Nanobody variants against an archaeal riboflavin kinase

The target was riboflavin kinase from an unclassified Candidatus Bathyarchaeota: MREELRTNLLVVRGKVFTGSGEGGKFVRLLWFRRQVKEKLNFDPYPGTLNLFLEDEDAQSLMDLYGEGLGFKIKPKDGFCSGRLYRALIADAVHGAVIKPCIPNYPRNILEIIAPVHLRSFINLRDGDVVEVKIWFR

The starting nanobody, numbered sequentially like the target, was: DVQLVESGGGLVQAGGSLRLSCAASGFTFSDYYMYWGRQAPGKGREWVSGINADGSQTAYASSVKGRFTISRDNAKNTLYLQMNNLKPEDTALYYCARYNSGGFLENYWGQGTQVTVSS

In silico complex, binder last:
């Protein structure tokens, strides 16, 4: 039986907001950085871009998150597992969406890593709307 | 230590209302995205509603949108969930949670408050 390859591309828009700063500490962890390099072939800037999504986009993401797609991240020492999905931010920067495998992860938050500091590179401030293309494969 | 203590649950008839509260301590409450989750008997935990740090943006699960209202009082370090037009399927243990941005660490959440909606 032949299985057809399917690529689910979702385009979402979100407003930039400032998180607690914990993302930078997490992204510095060697075990996480190694898996990003291995699976997605980039060295992430130690920080996350956080977006607040409209309900419609959040629901579309939730439908795709449940399909077991993306690249699984094996956790170490007290961390939960998670998944990475390739992303294109503002049609300018390739990076990834991080989705922790936590049942109650906030539906309207999108966390993004990239090889550059996105706020500086594409001049983003809190409240700016950013388009993100996300591949679920 | 981070502490989140929920209250306001109880037994209510379908169509009724309840207001849940979550008292937060051990961190700067006004810096964090906060949310409510619930766990119904025999089911996994479900995200219900979230609110950003200054309260200017809110979000709701489709099953509760239009019936539930999340709010916060940063001066009192308290998160709220107003639940109107309650249905038997809303029966669950409700807990508040602090979003821990960027980490795969478990989010901090309270022990929960039971909501039981009778038909």
């Amino acid at each position: 039986m032949r299985e057809e390859l399917r690529t689910n591309l979702l385009v979402v828009r979100g407003k930039v907001f400032t998180g607690s700063g914990e993302g930078g500490k997490f992204v510095r962890l060697l075990w996480f950085r190694r898996q990003v390099k291995e699976k997605l072939n980039f060295d992430p800037y130690p920080g996350t871009l956080n977006l607040f999504l409209e309900d419609e986009d959040a629901q579309s993401l939730m439908d795709l998150y449940g399909e077991g797609l993306g690249f699984k991240i094996k956790p170490k020492d007290g961390f939960c597992s998670g998944r990475l999905y390739r992303a294109l931010i503002a049609d300018a920067v390739h990076g990834a969406v991080i989705k922790p495998c936590i049942p109650n992860y906030p539906r309207n938050i999108l966390e993004i890593i990239a090889p550059v500091h996105l706020r500086s590179f594409i001049n983003l401030r809190d409240g700016d709307v950013v388009e993100v293309k996300i591949w679920f494969r | 230590d981070v502490q989140l203590v929920e209250s306001g649950g109880g037994l209510v008839q379908a169509g009724g209302s309840l207001r849940l509260s979550c008292a937060a301590s051990g961190f700067t409450f006004s810096d964090y995205y906060m949310y409510w989750g619930r766990q119904a008997p025999g089911k996994g935990r479900e995200w219900v509603s979230g609110i950003n740090a200054d309260g200017s943006q809110t979000a709701y699960a489709s099953s509760v949108k239009g019936r539930f209202t999340i709010s916060r009082d940063n001066a009192k370090n308290t998160l709220y969930l107003q639940m109107n037009n309650l249905k038997p399927e809303d029966t669950a243990l409700y807990y508040c949670a602090r979003y821990n941005s960027g980490g795969f660490l478990e989010n901090y959440w309270g022990q929960g408050t039971q909501v039981t909606v009778s038909s």

All structures here were predicted, and each effect on binding was computed from those models rather than measured.

The first round combined Y35F in CDR1 with N100F in CDR3, and predicted binding was weaker than for the starting design. Binder Tyr35 had rested against target Pro106, while binder Asn100 only grazed target Glu22. The variant could not be placed reliably on the target, and neither swap could be singled out. The starting design remained the template, the best sequence so far.

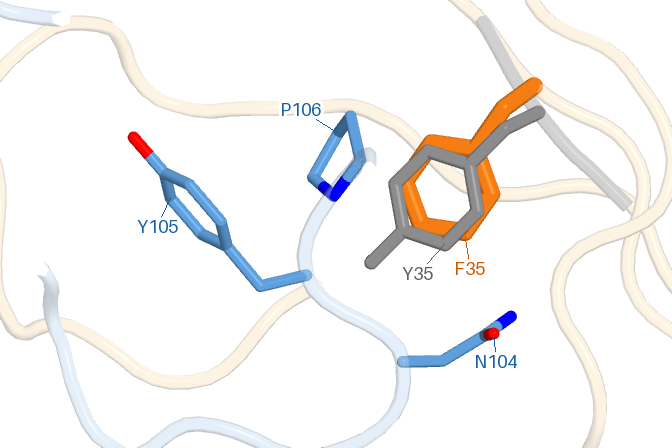
Y35F near target Asn104, Tyr105 and Pro106, with the old side chain gray, the new one orange and target residues blue. These views use one predicted model apiece and draw its polar contacts as dashes; a bond that most other predictions lack is treated as absent in the text.

Next came Y33E in CDR1 with F104W in CDR3, and computed binding went down sharply. Binder Tyr33 had lain against target Phe52, Pro106 and Ile109. Binder Phe104 had nestled among target Phe26, Phe79, Ile98 and Pro100, with a backbone hydrogen bond to Cys80. A carboxylate might suit the first greasy patch poorly, and an indole might crowd the second, but without a dependable model both ideas stayed conjecture.

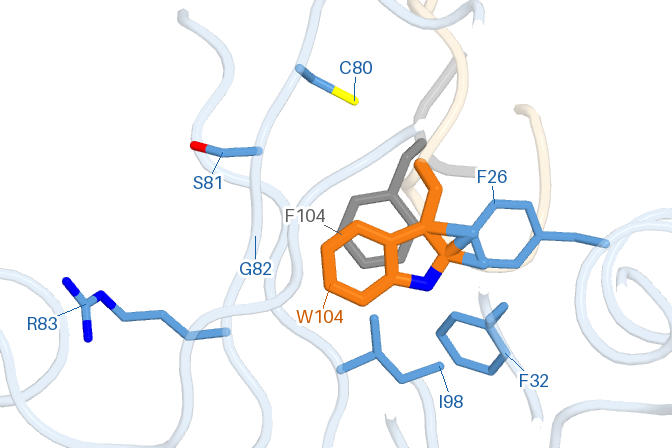
F104W with target Phe26, Cys80, Gly82 and Ile98.

With two CDR3 swaps, Y99W and E106G, predicted affinity rose. Binder Tyr99 had contacted target Tyr105, Pro106, Ile109 and Glu111. The broader tryptophan kept those neighbours and the hydrogen bond to Tyr105, gave up the one to Glu111, and reached target Phe17 and Asn50. Binder position 106 hardly met the target as either glutamate or glycine. The added packing seemed the likelier cause, though this round could not separate the swaps. Both went into the template.

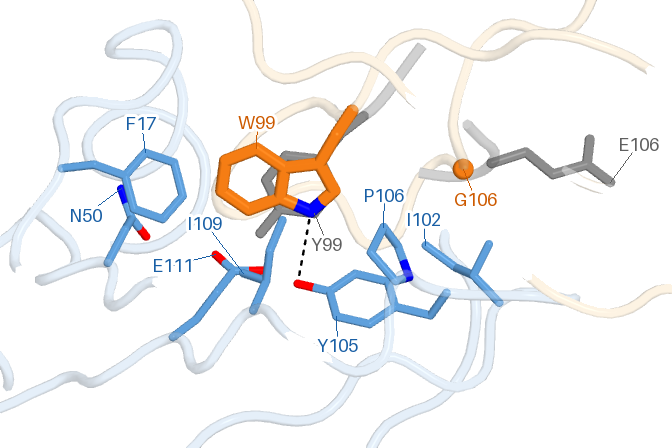
Y99W and E106G with target Phe17, Asn50, Ile102, Tyr105 and Glu111.

A59P, in CDR2, was expected to give a weaker binder than this new template. Binder Ala59 had touched target Phe52 and Asn108, and proline kept only Phe52. Hydrogen bonds from binder Tyr33 to target Asn108 and from binder Trp99 to target Tyr105 also vanished, suggesting that the rigid ring disturbed the fit beyond its own site. Alanine stayed.

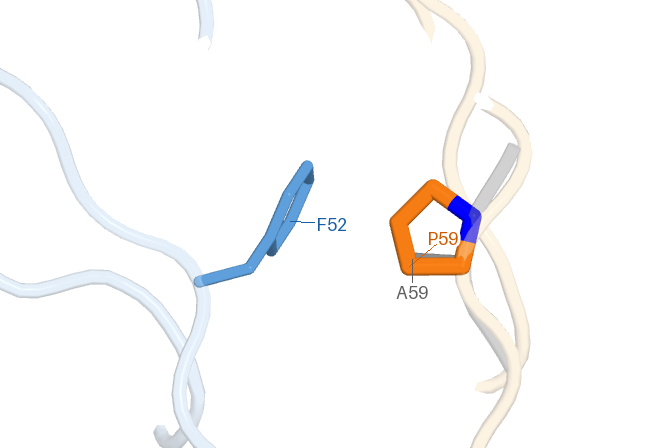
A59P beside target Phe52, with the old binder overlaid on the new pose.

A59T followed at the same position, and predicted binding was much weaker. Threonine kept both target neighbours and even added a hydrogen bond to Asn108. However, binder Asn52 came away from target Phe52, and binder Ser101 changed hydrogen-bond partners. Perhaps a branched side chain shifted how the nanobody sat, at a cost the new bond could not repay. The swap was dropped.

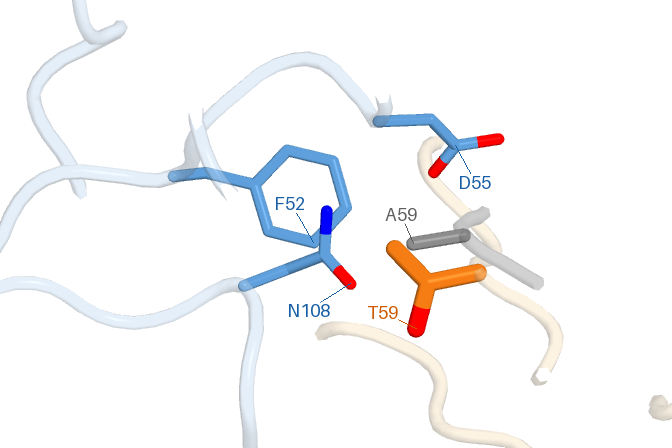
A59T with target Phe52, Asp55 and Asn108.

The next round made Q57M, also in CDR2, and computed binding went up. Binder Gln57 had leaned on target Phe52, and methionine held that contact while extending to target Lys15. A flexible, nonpolar side chain plausibly suited both the aromatic ring and the hydrocarbon stem of the lysine. Met57 joined the template.

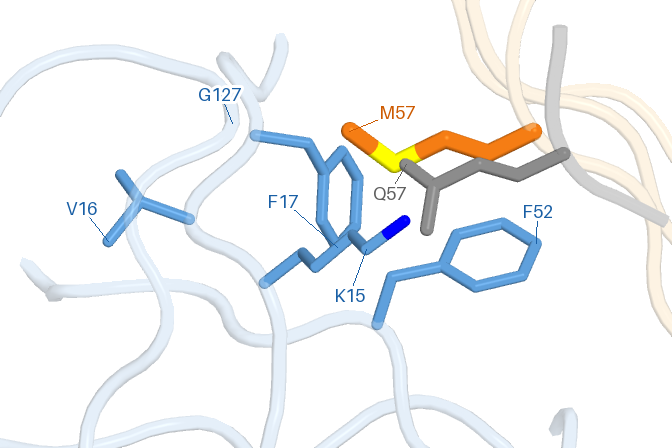
Q57M with target Lys15, Phe17 and Phe52.

When A53G and M57K were made together in CDR2, predicted affinity fell steeply. Binder position 53 had no lasting target contact before or after. Binder Lys57 still met target Phe52, but brought a positive charge close to target Lys15. Repulsion was the natural reading, although glycine might also have loosened the loop. Neither swap was kept.

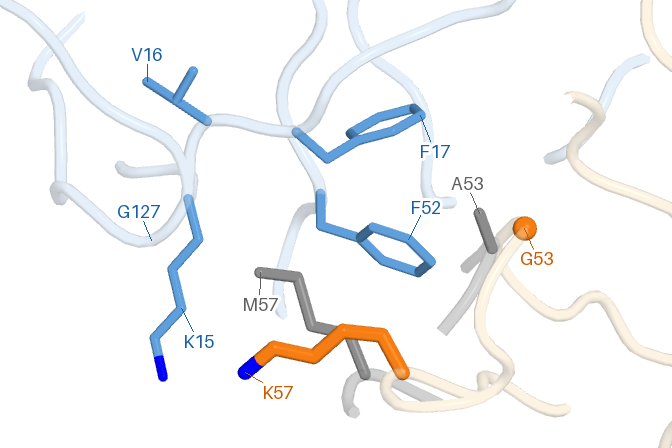
M57K and A53G with target Lys15, Phe17 and Phe52.

G102Y, in CDR3, left predicted binding about the same. Binder Gly102 had offered a backbone hydrogen bond to target Glu111. Tyrosine preserved it, lay against target Phe26, Ile98 and Pro100, and bonded to the backbone of Cys80 and Gly82. Meanwhile binder Phe104 lost its hold on target Cys80, Ser81 and Gly82. The two rings appeared to compete for one pocket, and the template kept its glycine.

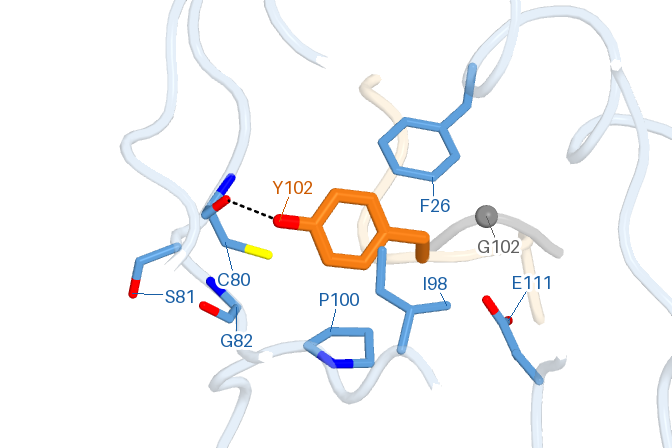
G102Y among target Phe26, Cys80, Gly82, Ile98 and Pro100.

After W99I in the same loop, computed binding was essentially unchanged. Of the tryptophan's broad footprint on the target, isoleucine retained only Pro106. In CDR1, binder Tyr32 gained a hydrogen bond to target Glu22, and binder Tyr35 one to the backbone of target Asn104. These may have compensated, but the contacts did not fully explain why so much packing could be spared. Trp99 remained.

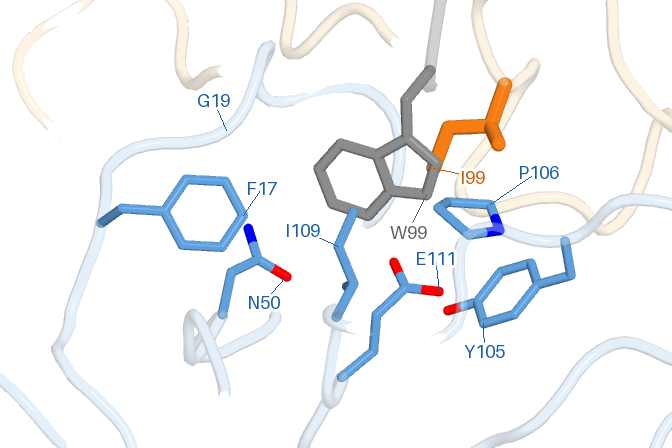
W99I with target Phe17, Asn50, Tyr105 and Pro106.

Pairing M57I in CDR2 with L105G in CDR3 gave what was expected to be a far weaker binder. Isoleucine stayed on target Phe52 but no longer reached Lys15, and glycine all but abandoned target Phe79, which binder Leu105 had covered. Binder Trp99 also lost its hydrogen bond to target Tyr105. Either loss of nonpolar contact could have mattered, and the pair was set aside.

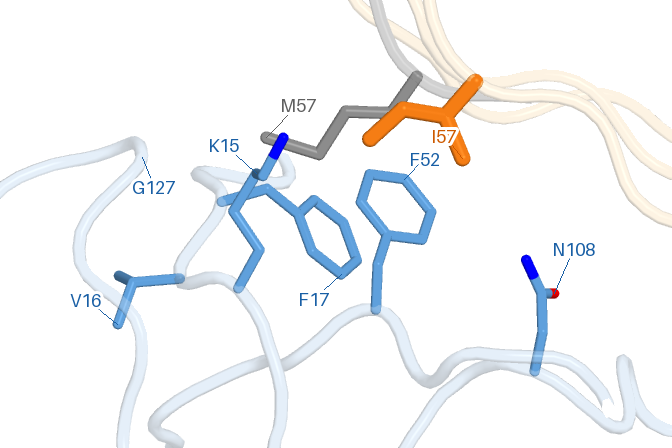
M57I with target Lys15, Phe52 and Asn108.

M57I was then made alone, and predicted affinity again fell far below the template's. In this model isoleucine left target Lys15 and Phe52 for Phe17 and Asp126. This swap was therefore enough for a large loss, leaving the cost of L105G unknown. Hydrophobicity alone apparently did not suffice here, and the longer, unbranched methionine was retained.

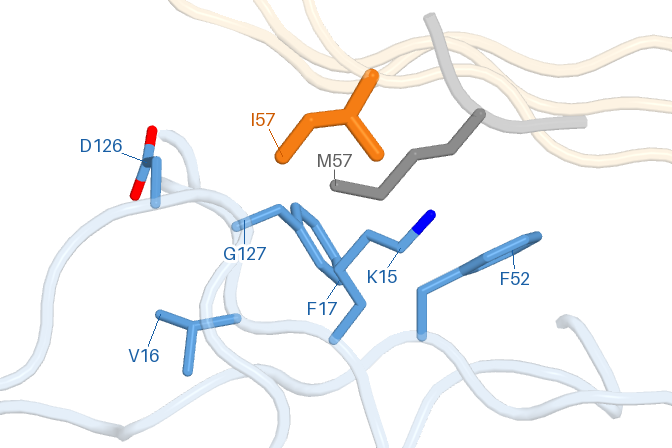
M57I with target Lys15, Phe17, Phe52 and Asp126.

With S101D in CDR3, predicted binding was stronger. Binder Ser101 had hydrogen-bonded only to target Gly23. Aspartate settled against the whole glycine-rich target loop, bonding to the backbone of Ser20, Gly21, Glu22 and Gly23 and to the Ser20 side chain. Such loops often cradle an anion with their backbone NH groups, which probably explained the preference for a carboxylate. Asp101 was carried into the template.

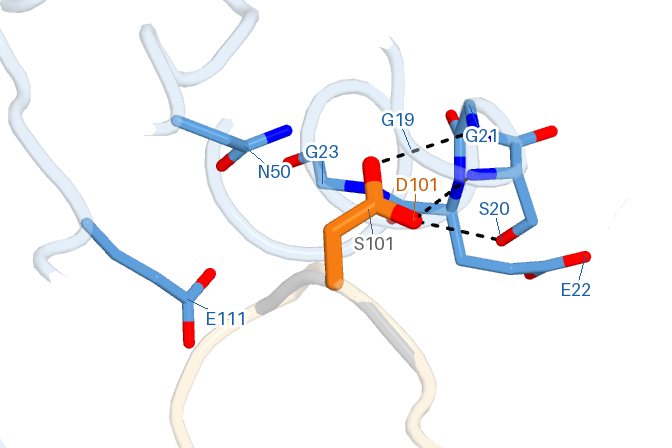
S101D beside the target loop from Gly19 to Gly23.

W99Y restored the starting residue at that CDR3 position, and computed binding went down a long way. Tyrosine recovered the hydrogen bond to target Glu111, but lost the one to Tyr105 and the packing against Phe17 and Asn50. This supported a role for tryptophan in the earlier paired gain, and it stayed. Since isoleucine had been tolerated without those contacts, albeit before S101D, lost packing could hardly be the whole explanation. The polar hydroxyl may itself have been a poor fit.

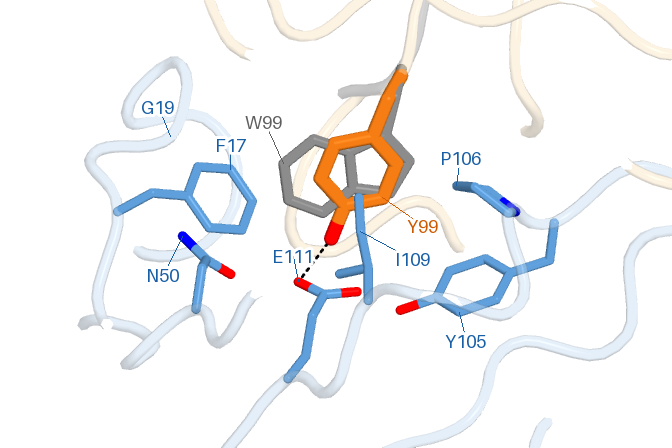
W99Y with target Phe17, Asn50, Tyr105 and Glu111.

Another round joined A59Y in CDR2 to G102Y in CDR3, and predicted affinity fell heavily. No trustworthy complex emerged to show what became of the contacts from binder Ala59 to target Phe52 and Asn108, or from binder Gly102 to target Glu111. G102Y had been neutral on an earlier template and other replacements of Ala59 had fared poorly, so bulk at position 59 was the main suspect, though unproven. Both swaps were discarded.

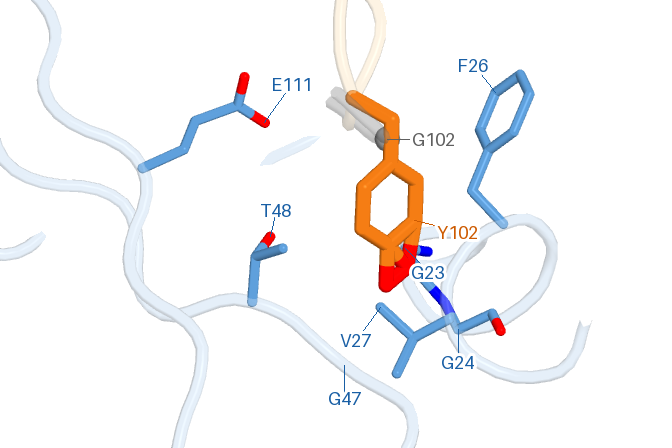
G102Y with target Gly23, Phe26, Thr48 and Glu111.

I51V, in CDR2, made no appreciable difference to predicted binding. Binder Ile51 had no persistent contact with the target, and valine merely brushed target Phe52, consistent with a conservative change at the margin of the site. The template kept isoleucine.

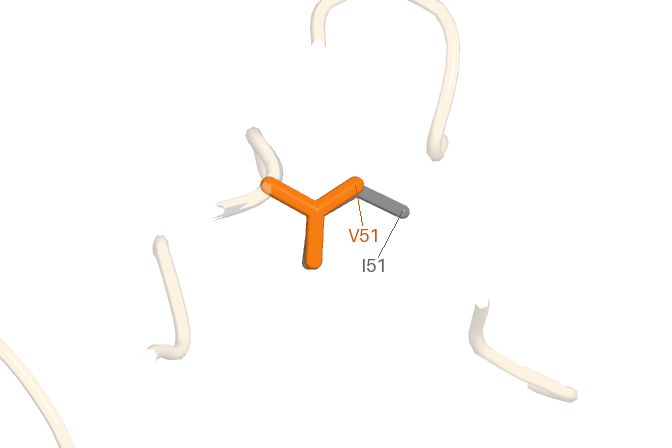
I51V, with no target residue near enough to be drawn.

The best design overall carried Q57M, Y99W, S101D and E106G, and was expected to be a far stronger binder than the start: DVQLVESGGGLVQAGGSLRLSCAASGFTFSDYYMYWGRQAPGKGREWVSGINADGSMTAYASSVKGRFTISRDNAKNTLYLQMNNLKPEDTALYYCARWNDGGFLGNYWGQGTQVTVSS

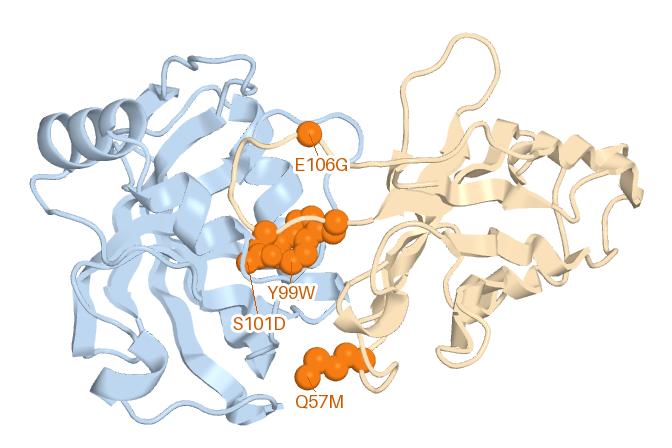
The whole final complex, with the target pale blue, the binder pale orange and side chains that differ from the start as orange spheres.

Taken together, the predictions favored a binder with aspartate at 101 to meet the backbone of the target's glycine-rich loop, and a long, flexible, uncharged methionine at 57 to span target Lys15 and Phe52. At binder position 99 they preferred tryptophan to tyrosine against target Phe17, Tyr105 and Pro106, with isoleucine tolerated in the one setting tried. They also favored a small alanine at 59, and found no advantage in replacing glycine with tyrosine at 102. Binder Tyr33, Phe104 and Leu105 supplied further aromatic and nonpolar packing and seemed worth preserving, although each was changed only alongside another residue. The choices to avoid, by these predictions, were isoleucine and probably a positive charge at 57, proline or threonine at 59, and tyrosine at 99.